# Nanobody recognition of NosL

The target is the copper-binding lipoprotein NosL from Betaproteobacteria.

Target sequence: MRRLRLALALATVLLAAACGSGSGPEAPPPPPQAVTAESVGHYCGMTLNEHNGPKGQLFLTGRAAPVWFSSIKQVFAYTLLPEEPKTISAIYVNDMSTAGPDGAPDPAAWIDARQAVYVIEGRFIGGMGAEDAMPFSQRADAESFAQTHGGRVVSFADVPEAYVFAQ

Starting nanobody, numbered sequentially along the chain: QVQLQESGGGLVQAGGSLRLSCAASGTTFSILYMGWYRQAPGKEREFVATILGNGRTDYADSVKGRFTISRDNAKNTVYLQMNSLKPEDTAVYYCAVLANSPDLSLYWGQGTQVTVSS

Co-folded model of the target and the binder:
């Protein structure tokens, strides 16, 4: 009977949820959240909807609300500055591999910042009115972007501190 | 375009005190926070202290209780009061300013030498 099978599936899901929400003893990282009118950039102090280009969000361990960033360089700056908290559970950036004909990324497309590749040192202007690091889920898309706009493709770990803080 | 002018370095005996100053100026910027870093011979540049616009401070463990950071917002000036100085505090001290100009940038002073004799 279809209704009885759905009831068993629901009970199985409830038992799995009751046993925990992640693998092992640690909780899974929080999922990315949608940008809202209350999403204010940590460094710029303005709403994210006032800025063009890819955004960032970062979760501190034990905090439900993310820290928001209006540019990708600001995400890196947060991770590099010694005065910022270091207990980070997740970092997400908009995926420029989702950019449509208008060149804007899907605002709902978030990727793990540490798994993305970045076009840096190019000629393109980001959301803060300055050159910014452009994150991609697909290396081929990043390389195509660099051919058009200049710059070079690097991993998260290879983004230089000098680049992040230079104008 | 932020310009930083440091002053107050010099030679001092161990146990002595110095007060460093750094004034920020320029045509277009907003300051998020100001701070001090230092670089000893043969070592990497290391964090010393910061002060945010709201007055919150943070210090490296090696200077807590001996150094005090403060700022004068009207003058865009940051100060580092260094007490109970030790020979291991010998370094070039750099003023650092994190500012939007137009995106986030970290600006550096040219540095001021602090030498603590034993």
């Amino acid at each position: 009977m279809r209704r009885l099978r759905l009831a068993l599936a629901l009970a199985t899901v409830l038992l799995a949820a009751a046993c925990g929400s992640g693998s092992g003893p640690e909780a899974p990282p929080p999922p990315p959240q949608a940008v809202t009118a209350e999403s204010v950039g940590h460094y710029c102090g303005m709403t994210l909807n006032e800025h063009n280009g890819p955004k960032g969000q970062l979760f501190l361990t034990g905090r439900a609300a993310p820290v928001w960033f209006s540019s990708i360089k600001q995400v890196f700056a947060y991770t590099l500055l010694p005065e910022e908290p270091k207990t980070i559970s997740a970092i997400y950036v908009n995926d420029m591999s989702t950019a449509g004909p208008d060149g804007a990324p899907d605002p709902a497309a978030w990727i793990d910042a540490r798994q993305a590749v970045y076009v840096i040192e190019g000629r393109f202007i980001g959301g803060m009115g300055a050159e910014d690091a452009m994150p991609f889920s697909q290396r081929a898309d990043a390389e195509s972007f660099a051919q058009t706009h200049g710059g070079r493709v690097v991993s998260f770990a290879d983004v230089p501190e000098a680049y992040v803080f230079a104008q | 375009q932020v310009q930083l002018q440091e002053s107050g370095g010099g030679l001092v005996q161990a146990g002595g005190s110095l007060r460093l100053s750094c004034a920020a100026s320029g045509t277009t910027f907003s300051i998020l926070y100001m701070g001090w870093y230092r670089q000893a011979p043969g070592k990497e540049r290391e964090f010393v202290a910061t002060i945010l616009g709201n007055g919150r401070t943070d210090y490296a463990d090696s200077v807590k209780g001996r150094f005090t950071i403060s700022r004068d917002n009207a003058k865009n000036t940051v100060y580092l009061q260094m007490n109970s100085l030790k020979p291991e505090d010998t370094a070039v001290y750099y003023c650092a300013v994190l500012a939007n100009s137009p995106d986030l940038s970290l600006y550096w002073g040219q540095g001021t030498q602090v030498t603590v004799s034993s």

All structures and effects described here come from a computational model and, however plausible, have not been checked by experiment.

1. The first candidate carries P102Q in the nanobody's CDR3, where the proline lightly brushes target M128, G129 and A130. The mutation is predicted to destabilize the complex, and the starting design remains the current lead. The model cannot place the variant reliably, so its contacts are unknown. Proline restricts the backbone and may help hold the loop in shape.

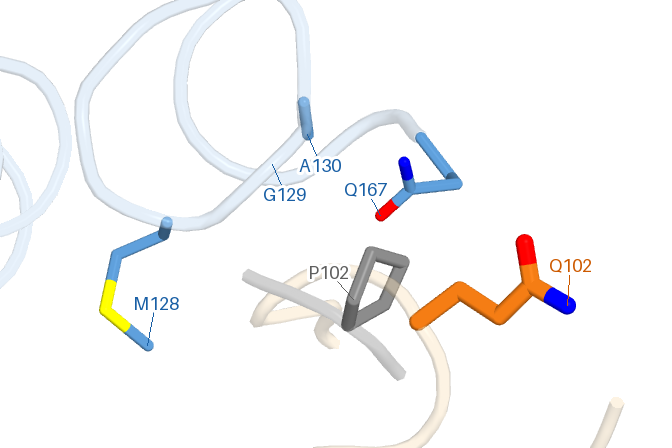
P102Q, overlaid on the earlier pose near target M128, G129 and A130, with the old side chain gray, the new one orange and target residues blue. The close-ups each come from a single predicted structure, whose polar contacts are dashed; the text counts only contacts that most of the models share.

2. D58N neutralizes a CDR2 aspartate lying against target E83, while N100D puts a charge on a CDR3 residue that grazes target Y43, C44 and M128. Together they are predicted to destabilize the complex, and neither is kept. No dependable pose emerges. A carboxylate may be poorly suited to that largely nonpolar patch, but the two effects cannot be separated.

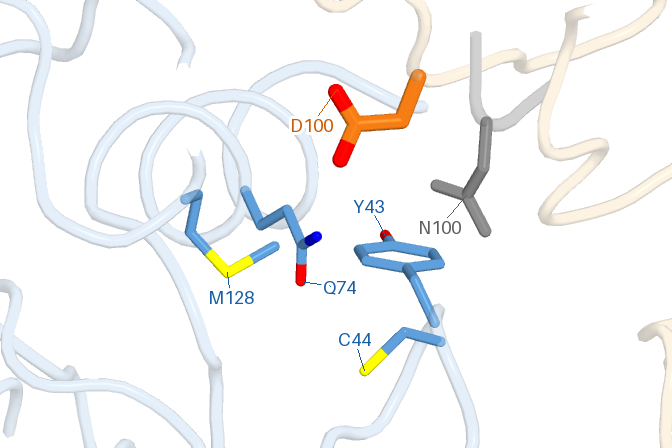
N100D with target Y43, C44, Q74 and M128.

3. P102Y puts an aromatic ring in place of the proline at the edge of target M128, G129 and A130. The model predicts a less stable complex, so the current lead stands. The variant's placement is uncertain. Since glutamine and tyrosine both fare worse, the likely loss is something proline itself supplies, such as compactness or backbone restraint.

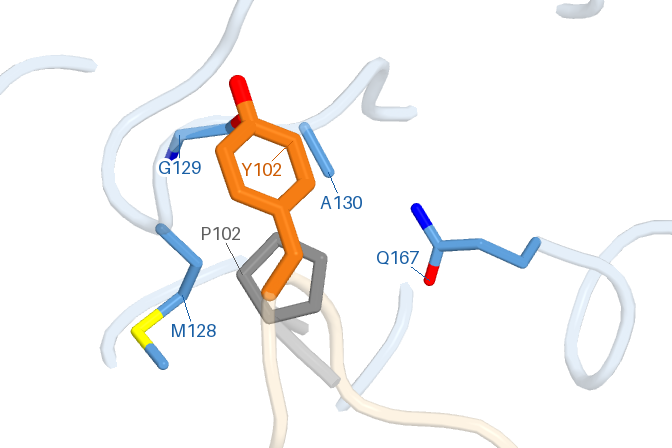
P102Y overlaid on the earlier pose beside target M128, G129 and A130.

4. In CDR1, Y33 rests against target L81 and E83 and forms a hydrogen bond with the latter; this candidate carries Y33I. Predicted stability falls, and the mutation is dropped. There is no trustworthy pose to explain why. Isoleucine lacks both the ring and the hydroxyl, and it branches close to the backbone, but one substitution cannot show which difference matters.

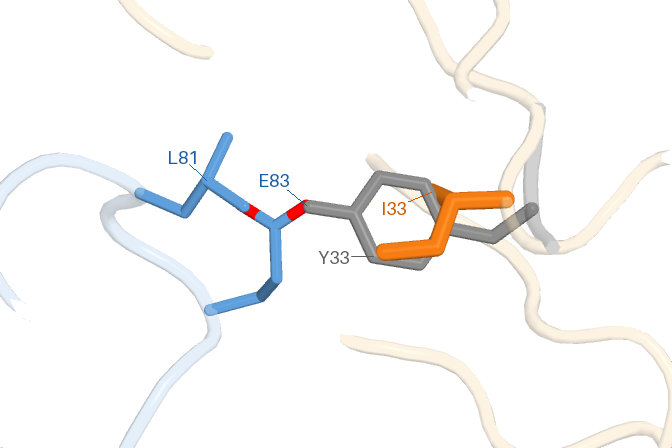
Y33I overlaid on the earlier pose with target L81 and E83.

5. This candidate combines two CDR3 mutations, L98Y and S105D. L98 sits against the rings of target Y43 and F165, and S105 skims target F165, A166 and Q167. The pair is predicted to destabilize the complex severely and is discarded. The model finds no convincing arrangement. Tyrosine could crowd a space that fits leucine, or aspartate could be costly to shield from water.

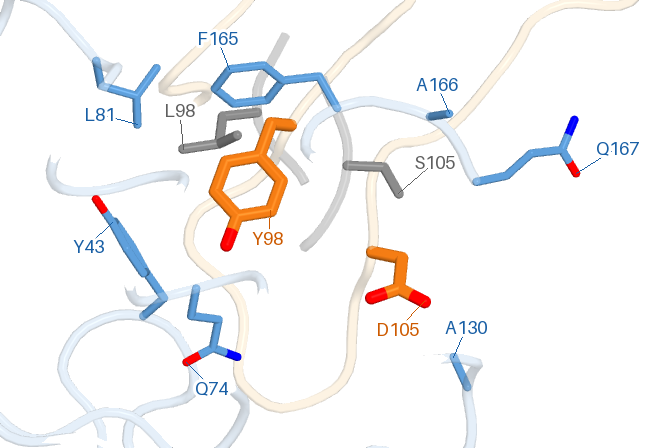
L98Y and S105D with target Y43, L81, F165, A166 and Q167.

6. N100G removes a side chain in slight contact with target Y43, C44 and M128, and L104Y enlarges a CDR3 leucine that lies against target Y43 and Q74. A large destabilization is predicted, leaving the current lead unchanged. The binding geometry is unresolved. Glycine may loosen the loop and tyrosine may be the wrong shape, with neither effect isolated.

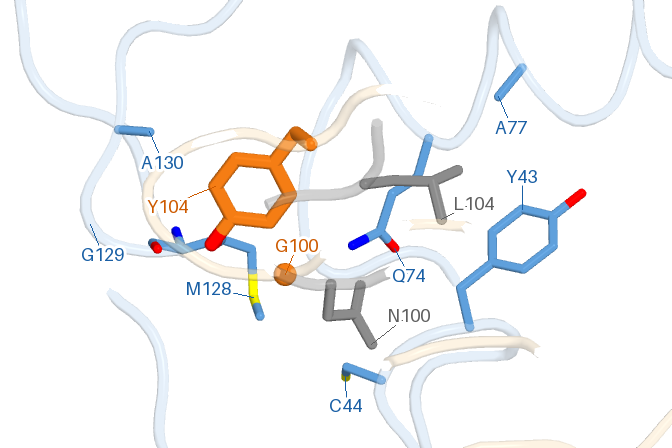
L104Y and N100G with target Y43, C44, Q74 and M128.

7. L104S alone swaps the leucine against target Y43 and Q74 for a small polar residue. It is predicted to destabilize the complex greatly and is not carried forward. Although no reliable pose results, the effect here belongs to a single position. Leucine probably supplies a fitted nonpolar surface that serine cannot replace.

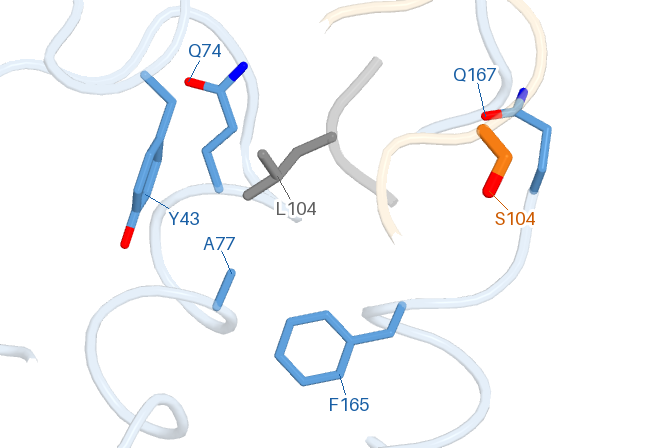
L104S overlaid on the earlier pose near target Y43, Q74, A77 and F165.

8. Y33L replaces the CDR1 tyrosine that contacts target L81 and hydrogen-bonds to target E83. The mutation is predicted to stabilize the complex strongly, and this candidate becomes the current lead. L33 now lies against target Y43, while the backbone of nanobody L104 gains a hydrogen bond to that of target A166. The tyrosine's hydrogen bond is thus dispensable in the model. Given the opposite result with isoleucine, shape probably matters more than hydrophobicity alone: leucine branches farther from the backbone and may let the nanobody settle differently.

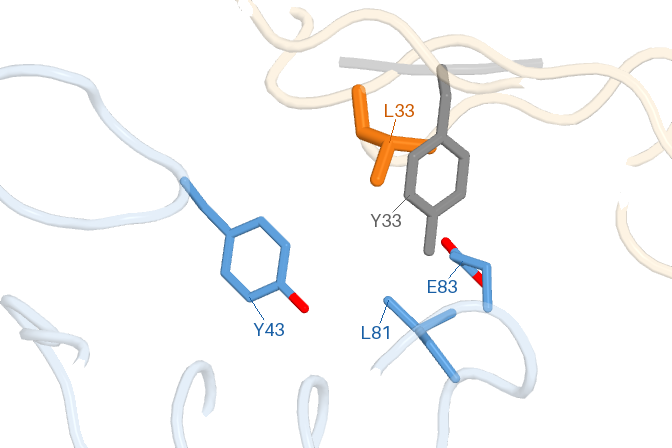
Y33L with target Y43, L81 and E83.

9. L52R introduces a long, charged side chain where a CDR2 leucine meets target H42. It comes with S105A, at a serine just touching target F165 and A166. The complex is predicted to be far less stable, and both mutations are set aside. The model leaves the pose in doubt. Arginine may fit poorly against the histidine ring, though the loss of the serine hydroxyl could also contribute.

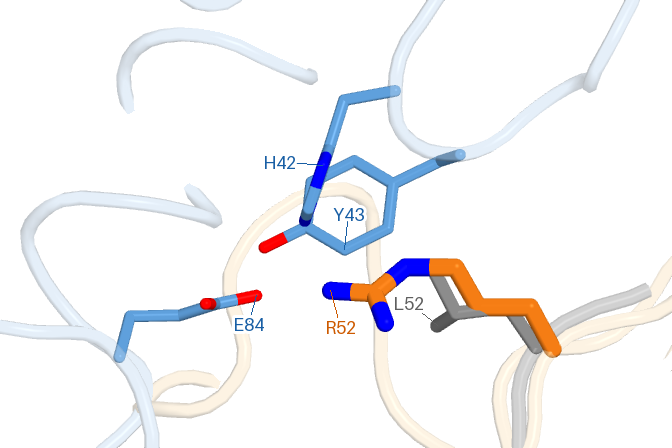
L52R overlaid on the earlier pose with target H42, Y43 and E84.

10. S30I changes a CDR1 residue with no persistent target contact, and R56K changes a CDR2 arginine that hydrogen-bonds to target H42. The combination is predicted to stabilize the complex, and both mutations enter the current lead. Neither new side chain holds a consistent contact in this candidate, but nanobody N100 now presses against target M128. The benefit may be indirect, through loop positioning; the contacts neither explain it well nor assign it to one mutation.

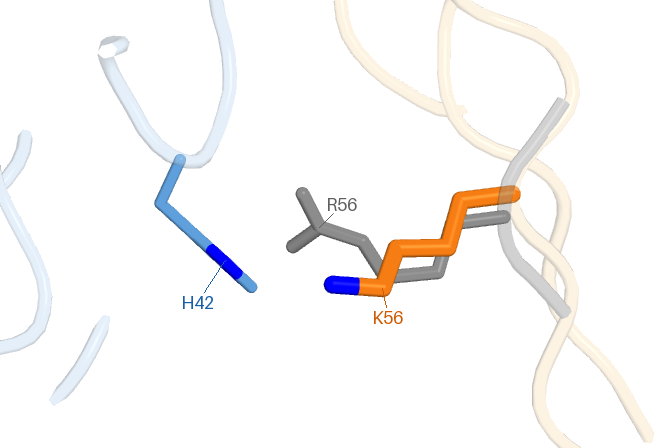
R56K beside target H42.

11. D58N and D103S each remove a negative charge. D58 now only grazes target E83, while D103 in CDR3 lies close to the like-charged target E131. The model predicts stabilization, making this candidate the current lead. N58 forms a hydrogen bond with the backbone of target E83, S103 lightly touches target K73, E131 and A166, and nanobody L32 gains contact with target M128. Relief of charge repulsion is a plausible cause, although the mutations' shares are unknown. The earlier loss with D58N may therefore reflect its partner N100D or the different background.

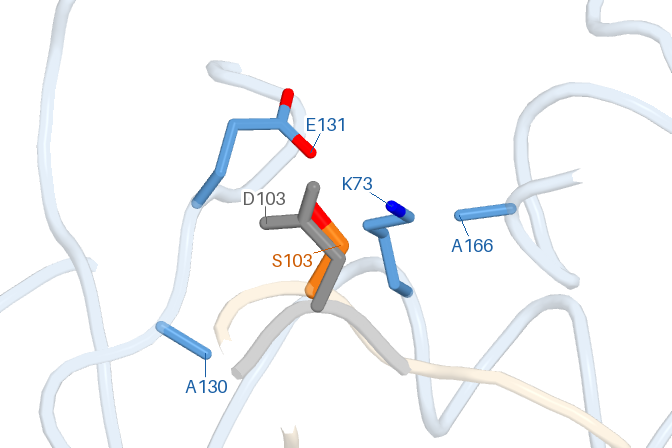
D103S with target K73, A130, E131 and A166.

12. Two conservative mutations are paired, I30L and L104V. In the current lead, I30 has come to rest on target M128, and L104 lies against target K73 while forming its backbone hydrogen bond with target A166. Predicted stability drops sharply, and the pair is rejected. V104 still contacts target K73 and makes a backbone hydrogen bond to it, and new hydrogen bonds join nanobody S103 to target K73 and the backbones of nanobody L106 and target F165. However, the bond to target A166 disappears, L30 hardly reaches target M128, and nanobody L32 loses its hold on that methionine. The new hydrogen bonds apparently cannot offset the altered fit.

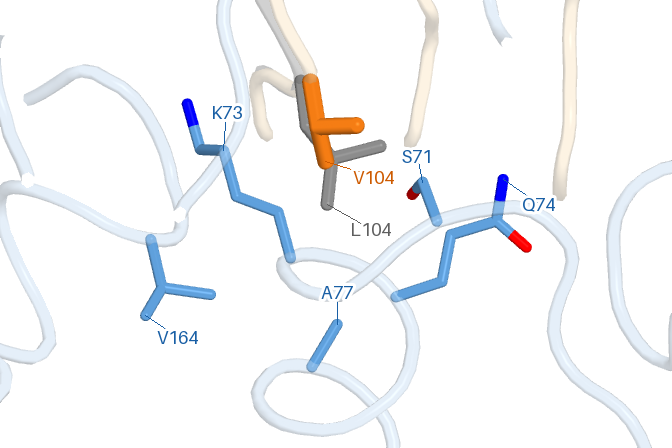
L104V with target S71, K73, Q74, A77 and V164.

13. M34L in CDR1 and S101Y in CDR3 alter residues that have no lasting contact with the target. The predicted stability of the complex is essentially unchanged, and the current lead is retained. L34 stays out of the interface, and Y101 only brushes target G129. The added ring seems to find too little surface to matter.

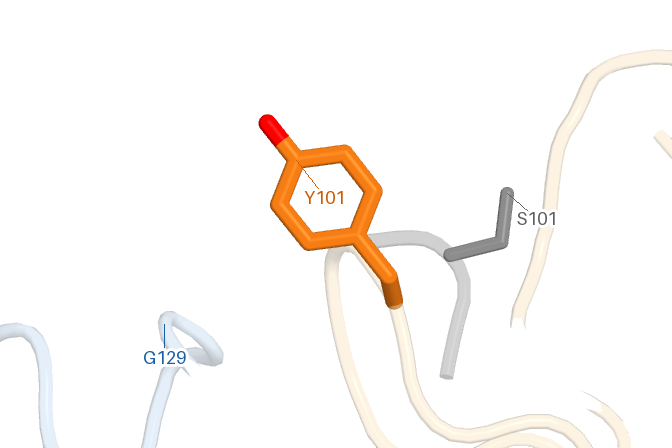
S101Y near target G129.

14. L106S replaces the CDR3 leucine that sits against target F165. This mutation is predicted to destabilize the complex markedly and is not adopted. The variant has no well-defined pose. Leucine can cover a phenylalanine ring and exclude water from it, which a short hydroxyl-bearing side chain does poorly, so the loss of this nonpolar contact is the likely cause.

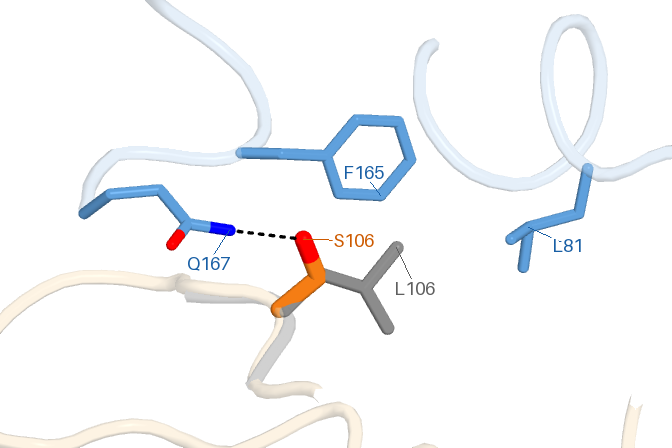
L106S with target L81, F165 and Q167.

15. N100T and S103P change two lightly engaged CDR3 residues: N100 at this stage skims target M128 and A130, and S103 skims target K73, E131 and A166. Destabilization is the predicted result, so the current lead holds. T100 makes closer contact with target M128 and P103 with target A166, but nanobody L32 no longer lies against the methionine. These local gains may come at the expense of CDR1, or proline may constrain the loop unfavorably.

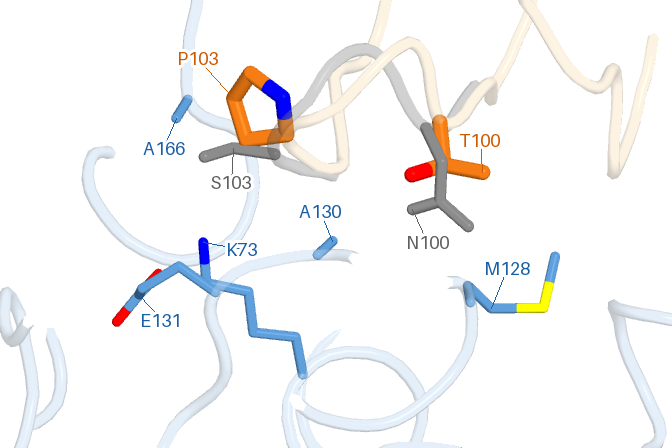
N100T and S103P with target K73, M128, A130, E131 and A166.

16. N100W and S103N enlarge the same two residues, the first bordering target M128 and A130 and the second target K73, E131 and A166. They are predicted to destabilize the complex substantially, and neither is kept. W100 lies against target M128 and A130 and hydrogen-bonds to the methionine's backbone, N103 makes only glancing contacts, and nanobody L104 gains contact with target Q74. Once again nanobody L32 parts from target M128. That recurring loss suggests that CDR1 contact with the methionine matters, though it does not establish the cause.

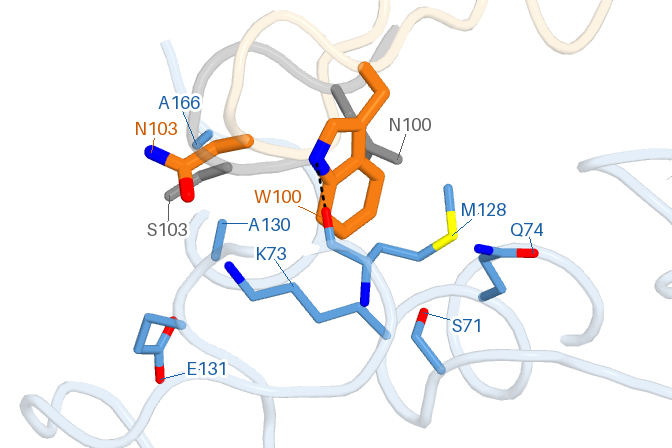
N100W and S103N with target K73, Q74, M128, A130, E131 and A166.

17. L104M is combined with S105D. The leucine contacts target K73 and shares a backbone hydrogen bond with target A166, while the serine lies at the fringe of target F165 and A166. The model predicts a much less stable complex, and the current lead is kept. No pose can be assigned with confidence. Flexible methionine may not reproduce leucine's fit, but S105D also appeared in an earlier large predicted loss, so either could be responsible.

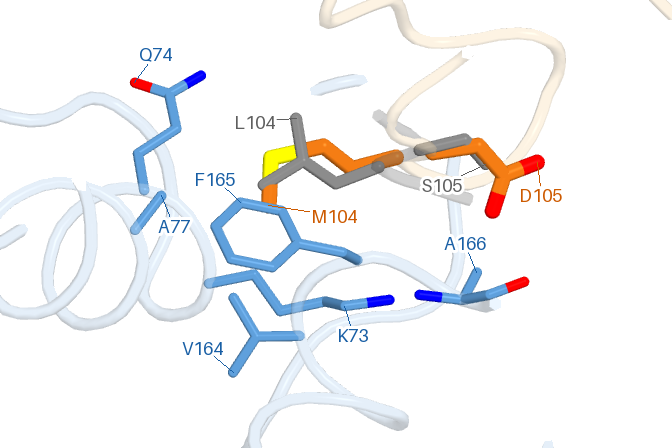
L104M and S105D with target K73, Q74, A77, V164, F165 and A166.

The best design overall is candidate 11, which carries S30I, Y33L, R56K, D58N and D103S. It is predicted to form a far more stable complex than the starting nanobody, and its interface is modelled with confidence.

Final sequence: QVQLQESGGGLVQAGGSLRLSCAASGTTFIILLMGWYRQAPGKEREFVATILGNGKTNYADSVKGRFTISRDNAKNTVYLQMNSLKPEDTAVYYCAVLANSPSLSLYWGQGTQVTVSS

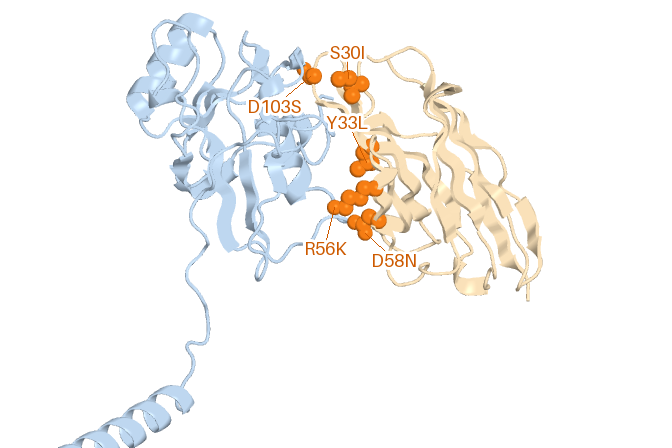
The final complex, with the target pale blue, the nanobody pale orange and the side chains that differ from the start shown as orange spheres.

For this target, the predictions favor well-fitted aliphatic side chains against its aromatic residues and methionine. Nanobody L32, L52 and L98 meet target Y43, with L52 also covering target H42. L98 and L106 lie against target F165, and I30 and L32 against target M128. Single mutations give the clearest support for leucine at nanobody positions 33, 104 and 106 and for proline at 102. Position 33 prefers leucine to tyrosine or isoleucine, possibly indirectly, since it is not among the main contacts of the final model.

Polar contacts complete the modelled interface. Backbone hydrogen bonds link nanobody P102 to target E131, and nanobody L104, which rests on target K73, to target A166. Around target P82 and E83, framework Y37 and F47 and CDR2 T50 provide packing, while Y37 and N58 hydrogen-bond to the glutamate's side chain or backbone. Neutral polar residues at nanobody positions 58 and 103 are favored, as a pair, over aspartates facing the target's glutamates.

The predictions argue against serine at nanobody positions 104 and 106, and against changes that pull L32 away from target M128. Every candidate altered at nanobody position 52, 98, 100 or 105 also fares worse, although each carries a second mutation. Additional hydrogen bonds or a larger side chain do not by themselves improve predicted binding; preserving the nonpolar fit appears to count for more.